# Redesigning a minibinder against UspA, swap by swap

The target was universal stress protein UspA from Actinomycetota.

Target sequence: MGAIAVGVDGSDRSVPALEWAAKEAAAHGHVLRVYTAWSIPVTALSPGGMPAPYPIDELESDGRAAQDAVIAKAEMPADLVIEHHVVEGGPRAVLLDAAKTADLLVIGSRGHGGFAGLLLGSVGNQITGHTNCPVVVVPTAHH

Starting binder: SEYERRIRELVERLAEADGEEARKVAKELIEFIEETGEVLTVKPESPKMKKVHDILIDYLLNN

Structure prediction before any mutation:
């Protein structure tokens, strides 16, 4: 059984990519691995000015709830095997790692950030992650 | 088709681009697929297509 990895960021913009990936996985008898990345906000502060421990369990739980909400909005084939992956890290690192064990990586065309800042860093810095996994970019169905 | 011709043109330009030019071409490519509603599949089966693949992933996953 092969695997299709799809990135979901919790917004409605993720629904078209999720639906495309789900249809493709069902058509090929593949498992659908749904990935949502979460990370600790760099500038989290308490209202009292004291450093507050950030509730890690709440971040992961919020990430899973966001993923579940997008899945609930999507039209999903009935017999699809779905794996839920809610992973700490940046979306790039999480999805490049997911691609290492997948036959296909599916990502949406919007909602994942711009090219400008990342490319400048990549040109001047070492790129440490690579994948030979084909990628499918799914446009949004929104106006 | 005209869609396929335009995609090939943009992919070729992206394969030859570096730095700021690569950002501009990637942006144009993404805007084109948004306008047409068609998915884009990139298979990294040659050094040229590997470059296009890597630039596109970096563009789309800027975090």
């Amino acid at each position: 059984m092969g695997a299709i990895a799809v990135g979901v960021d919790g917004s409605d913009r993720s629904v078209p990519a999720l639906e495309w990936a789900a249809k493709e996985a069902a058509a090929h008898g593949h498992v659908l691995r749904v990935y949502t990345a979460w990370s600790i906000p760099v500038t989290a502060l308490s209202p009292g000015g004291m450093p507050a421990p950030y509730p890690i369990d709440e971040l992961e739980s919020d990430g899973r709830a966001a993923q579940d909400a997008v899945i609930a909005k999507a039209e999903m084939p009935a017999d699809l095997v779905i794996e839920h992956h809610v992973v700490e890290g940046g979306p790039r690192a999480v999805l490049l790692d997911a691609a290492k064990t997948a036959d296909l990586l599916v990502i949406g065309s919007r909602g994942h950030g711009g090219f400008a800042g990342l490319l400048l860093g990549s040109v001047g810095n070492q790129i440490t992650g690579h994948t030979n996994c084909p990628v499918v970019v799914v446009p949004t169905a929104h106006h | 088709s005209e869609y396929e011709r335009r995609i090939r043109e943009l992919v070729e330009r992206l394969a030859e681009a570096d730095g700021e030019e690569a950002r501009k071409v990637a942006k144009e490519l993404i805007e084109f697929i948004e306008e047409t509603g068609e998915v884009l599949t990139v298979k990294p089966e040659s050094p040229k297509m590997k470059k296009v693949h890597d630039i596109l992933i970096d563009y789309l996953l800027n975090n």

All structures and binding effects here were computed rather than measured, and may be mistaken.

## Step 1

The binder's swaps were L to Y at position 61 and N to D at position 62. L61, in the third helix, lay against target R92, L95 and I107, while N62 grazed F115.

Under these swaps, predicted binding was far worse. Y61 kept target R92 and reached L118 but left L95 and I107, and D62 had no lasting contact. The ring may have fitted poorly in leucine's hydrophobic site.

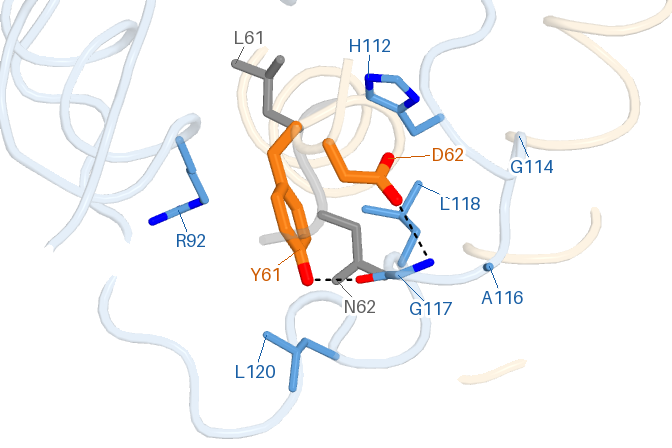
L to Y at position 61 and N to D at position 62, old side chains gray and new orange, with target residues including R92 and L118 in blue. Each close-up shows one of several predicted models, with close polar atoms joined by dashes; the discussion ignores those that don't recur across predictions.

## Step 2

The swaps were E to N at position 34 and L to F at position 60. E34, in the second helix, formed a salt bridge with target R110 and hydrogen-bonded to S109 and T140. L60 rested on target I107, S109 and V137.

Relative to the baseline, still the starting binder, this pair was predicted to bind far worse. N34 retained hydrogen bonds but lost the salt bridge, and F60 left target V137 for L95. Either change could have been costly.

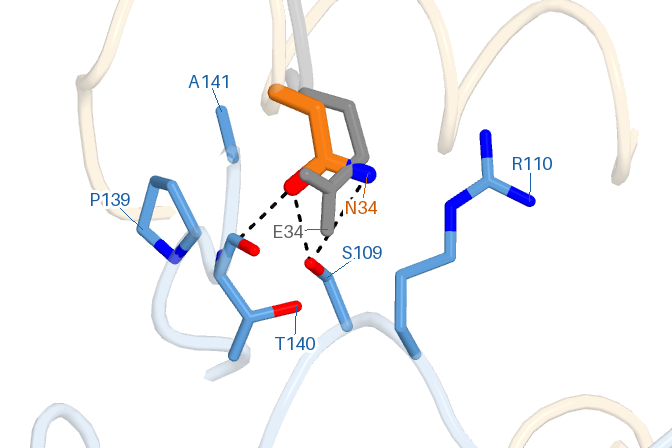
E to N at position 34, with target S109, R110 and T140.

## Step 3

E to W at position 34 came with Y to F at position 59. E34 paired with target R110, whereas Y59 had no regular partner.

The prediction was that these swaps greatly weakened binding. W34 lay against target R110 and H142, and F59 stayed off the interface. An uncharged ring presumably could not replace the carboxylate's attraction to arginine.

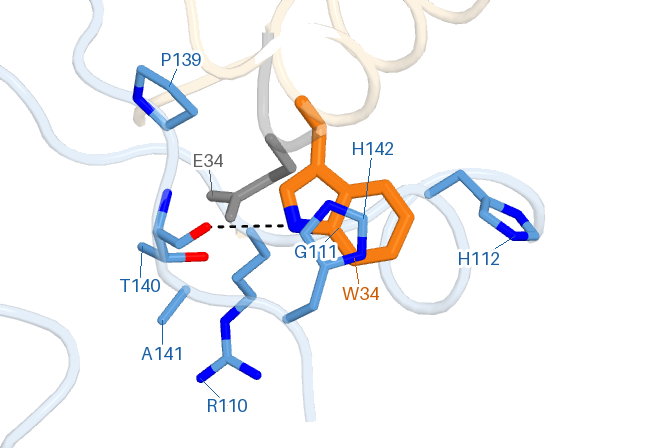
E to W at position 34, with target R110, T140 and H142.

## Step 4

The swaps were E to H at position 34, the partner of target R110, and L to M at position 40, whose backbone hydrogen-bonded to target V137.

The variant showed a large loss in predicted affinity. M40 kept that bond and added packing against V137. H34 hydrogen-bonded to target T140 but lacked the salt bridge and the S109 bond, a plausible cause.

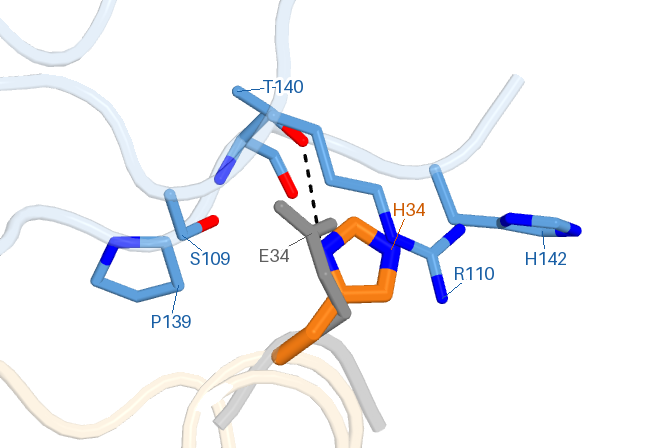
E to H at position 34, with target S109, R110 and T140.

## Step 5

R to V at position 23 accompanied L to A at position 40. R23 brushed target L119, and L40 paired with V137 through its backbone.

Under these swaps, modelled binding was worse. V23 remained peripheral and A40 kept the backbone bond, so the contacts did not explain the decline.

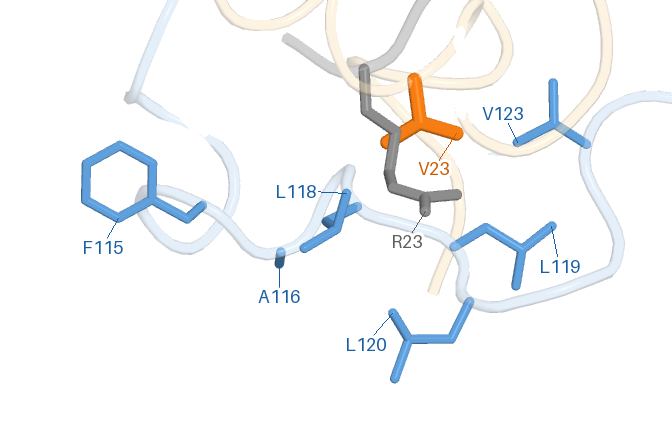
R to V at position 23, with target L118 and L119.

## Step 6

The swaps were E to K at position 34 and I to T at position 57. E34 engaged target R110, and I57 leaned on V135.

Relative to the baseline, the variant was expected to bind far worse. It could not be placed reliably on the target. Lysine may have repelled target R110, and threonine offered V135 less hydrophobic surface.

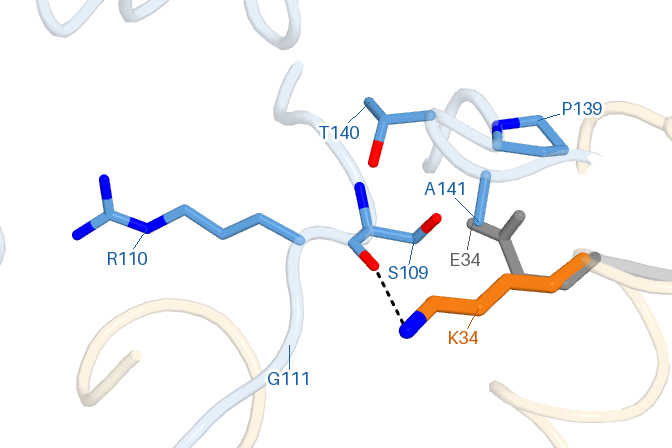
E to K at position 34, with target S109, R110 and T140.

## Step 7

R to Q at position 23 was combined with E to V at position 34. R23 skimmed target L119, while E34 bonded to S109, R110 and T140.

The pair was predicted to weaken binding. Q23 found no stable partner, and V34 touched target P139 and H142. Valine's inability to make glutamate's polar bonds was a likely reason.

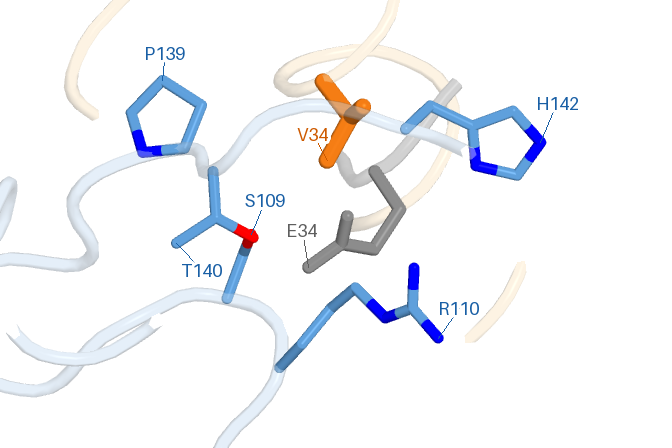
E to V at position 34, with target R110, P139 and H142.

## Step 8

The swaps were I to L at position 33 and K to R at position 50. I33 contacted target V137 and P139, and K50 was loosely near H130, T131 and N132.

The result was a gain in predicted affinity, and this variant became the baseline. L33 kept only target V137, while R50 hydrogen-bonded to N132 and the T131 backbone. Arginine's broad, donor-rich tip may have gripped this loop better, though neither swap was tested alone.

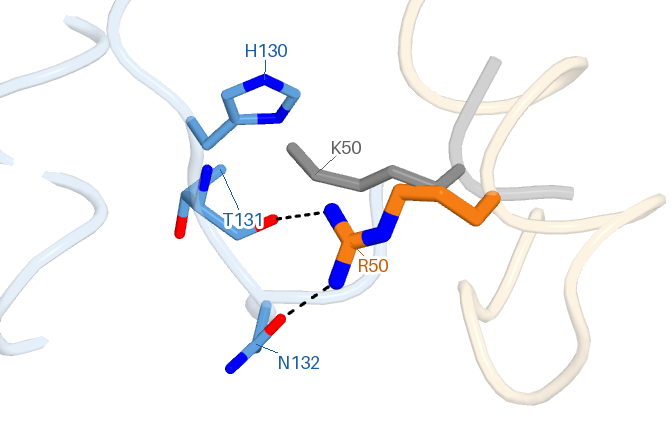
K to R at position 50, with target H130, T131 and N132.

## Step 9

I to W at position 30 went with E to P at position 34. I30 lightly touched target S109 and V137, and E34 contacted S109 and R110.

Under these swaps, predicted binding was far worse than the baseline's. No trustworthy arrangement emerged. Proline could have distorted the binder's helix while removing its acid, and tryptophan may have been too bulky.

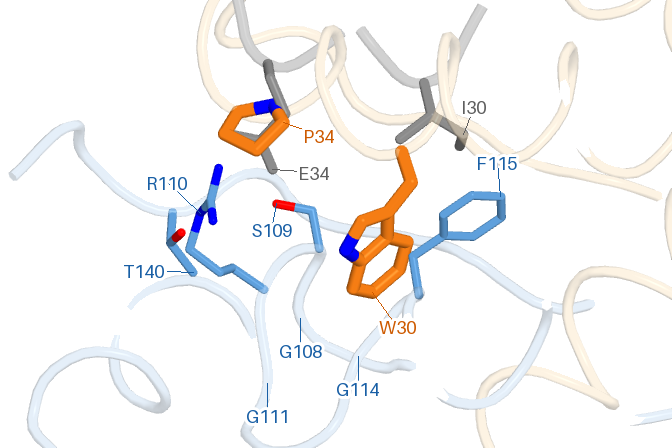
E to P at position 34 and I to W at position 30, with target S109, R110 and F115.

## Step 10

The swaps were D to H at position 54 and I to D at position 57. D54 hydrogen-bonded to target H130, and I57 sat against V135.

Relative to the baseline, this pair was predicted to bind far worse. The binder shifted, bringing H54 near target G121 and D57 against L119 and L120, and R50 lost its hydrogen bonds. Putting a charge at a hydrophobic contact may have dislodged the helix.

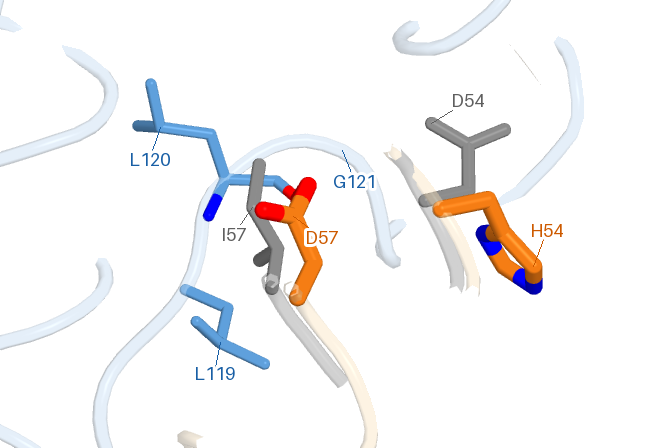
I to D at position 57 and D to H at position 54, binders superimposed, with target L119, L120 and G121.

## Step 11

E to L at position 34 joined V to Y at position 39. E34 touched target S109 and R110, while V39 nestled against W20 and V138.

These swaps were expected to weaken binding sharply. The binder's placement became uncertain. Leucine could not replace glutamate's hydrogen bonding, and tyrosine may have crowded target W20.

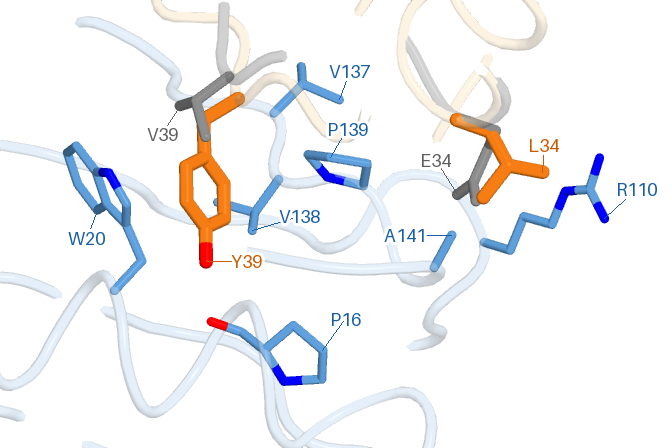
V to Y at position 39 and E to L at position 34, overlaid on the baseline, with target W20, R110 and V138.

## Step 12

The swaps were R to F at position 50 and L to G at position 60. R50 bonded to target T131 and N132, and L60 covered I107, S109 and V137.

Predicted affinity fell steeply. The binder moved, and both new residues made only glancing contact. Phenylalanine lacked arginine's hydrogen-bond donors, while glycine removed hydrophobic packing and may have loosened the helix.

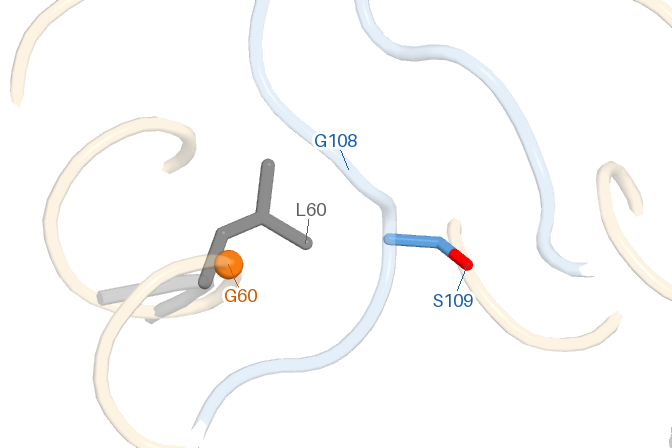
L to G at position 60, binders superimposed, with target G108 and S109.

## Step 13

E to L at position 34 was paired with V to Q at position 42. E34 met target S109 and R110, and V42's backbone hydrogen-bonded to V135.

Under this pair, computed binding was far worse. No dependable complex was obtained. Besides the missing acid, losing a strand-favoring valine may have unsettled the backbone pairing.

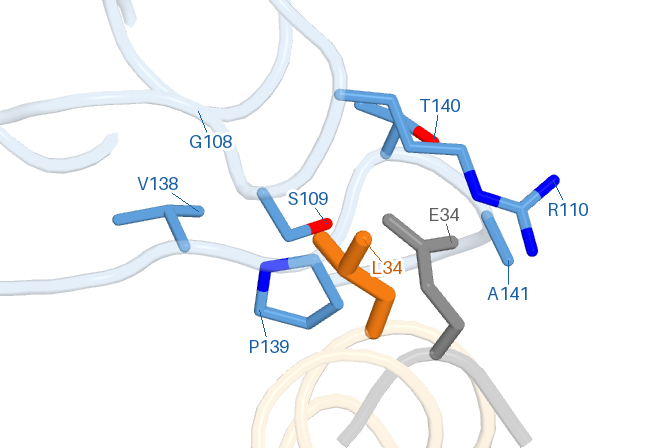
E to L at position 34, overlaid on the baseline, with target S109, R110 and T140.

## Step 14

The swaps were T to I at position 41 and N to D at position 62. T41 contacted target V136, and N62 just reached R92.

Relative to the baseline, the variant was predicted to bind worse. Yet I41 added target W20, and D62 formed a salt bridge with R92. These contacts left the setback unexplained.

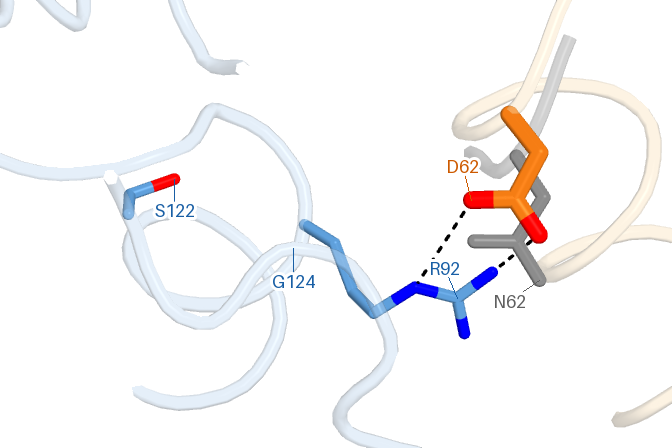
N to D at position 62, with target R92, S122 and G124.

## Step 15

E to K at position 20 came with H to A at position 53. The binder's E20 had no regular contact, while H53 touched target T131 and V135 and hydrogen-bonded to the C133 backbone.

The prediction was that these swaps strengthened binding, and they entered the baseline. K20 stayed off the interface, and A53 kept only target T131. Binder P44 traded N132 for C133 and P134, while R50 lost its N132 bond but gained H130. The smaller alanine perhaps let the surfaces settle together, although the charge reversal could also have contributed.

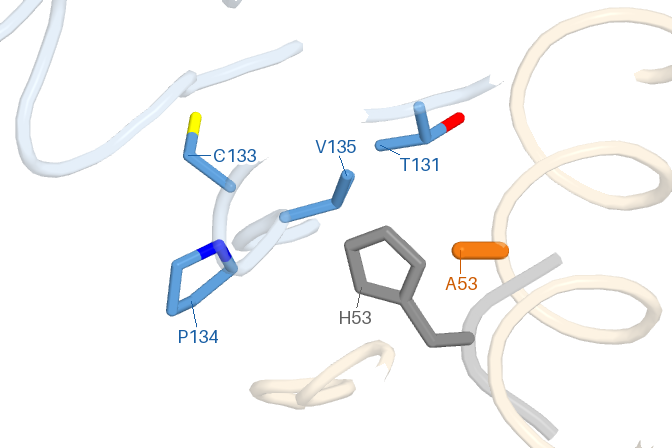
H to A at position 53, with target T131, C133 and V135.

## Step 16

The swaps were E to R at position 9 and K to H at position 43. E9 lacked a target partner, and K43 rested on target P134.

Predicted affinity was about level, so the baseline stayed. R9 remained uninvolved and H43 kept target P134, suggesting that this contact did not require lysine.

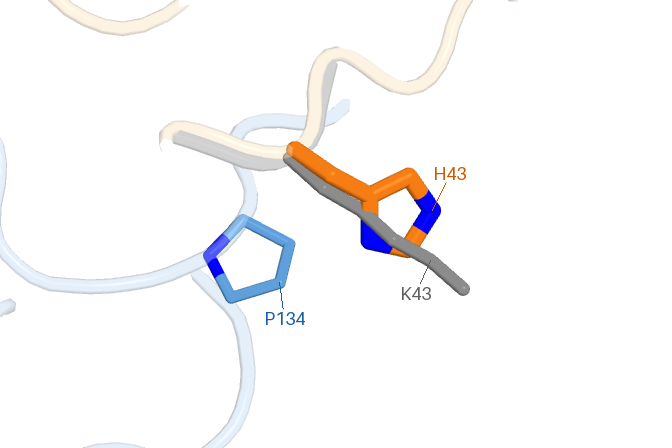
K to H at position 43, with target P134.

## Step 17

G to Y at position 37 accompanied L to Q at position 61. G37, in a loop, grazed target P139, and L61 contacted P91, R92, L95 and H112.

Under these swaps, modelled binding was worse. Y37 reached target A141, and Q61 kept all of leucine's partners except H112. A polar amide probably suited that patch less well, and the loop may have needed glycine's flexibility.

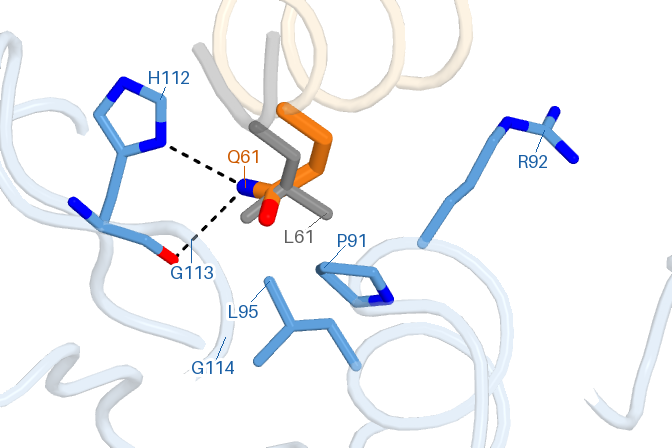
L to Q at position 61, with target P91, R92, L95 and H112.

## Step 18

The swaps were E to D at position 38 and N to E at position 62. E38 brushed target V137 and P139, and N62 lay against F115.

Relative to the baseline, this pair was expected to bind far worse. D38 made the same faint contacts, while E62 lost target F115. An acid may have been unwelcome there, though so small a contact change hardly explained the size of the drop.

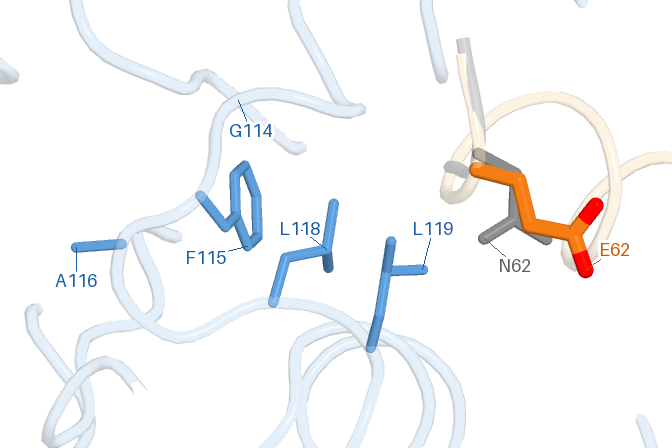
N to E at position 62, with target F115, A116 and L118.

## What the predictions favor for UspA

The best design came from step 15 and was predicted to bind far better than the start. It carried I to L at position 33, K to R at position 50, E to K at position 20 and H to A at position 53.

Final binder: SEYERRIRELVERLAEADGKEARKVAKELIEFLEETGEVLTVKPESPKMRKVADILIDYLLNN

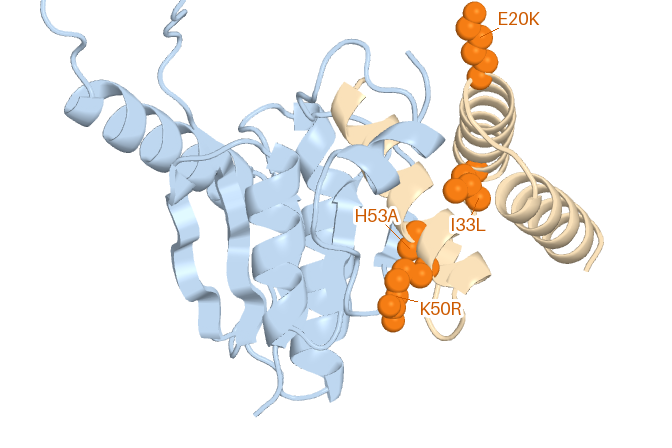
The final complex, target pale blue and binder pale orange, with side chains that differ from the start as orange spheres.

The predictions favored a binder strand whose L40 and V42 backbones paired with target V137 and V135. Around it they favored aliphatic side chains: L33 on target V137, V39 on W20, I57 on V135, L60 on I107 and V137, and L61 on P91 and L95.

The preferred polar contacts were binder E34 with target S109 and R110, D54 with H130 and T131, and D58 with R92. Arginine at position 50 and a small residue at position 53 appeared to suit the target's H130–P134 loop.

Swaps always came in pairs, so individual verdicts remain inferences. With that caution, the predictions argued against replacing E34, placing acids at position 62, and trading the aliphatic residues at positions 39, 57, 60 and 61 for aromatic rings, polar groups or glycine.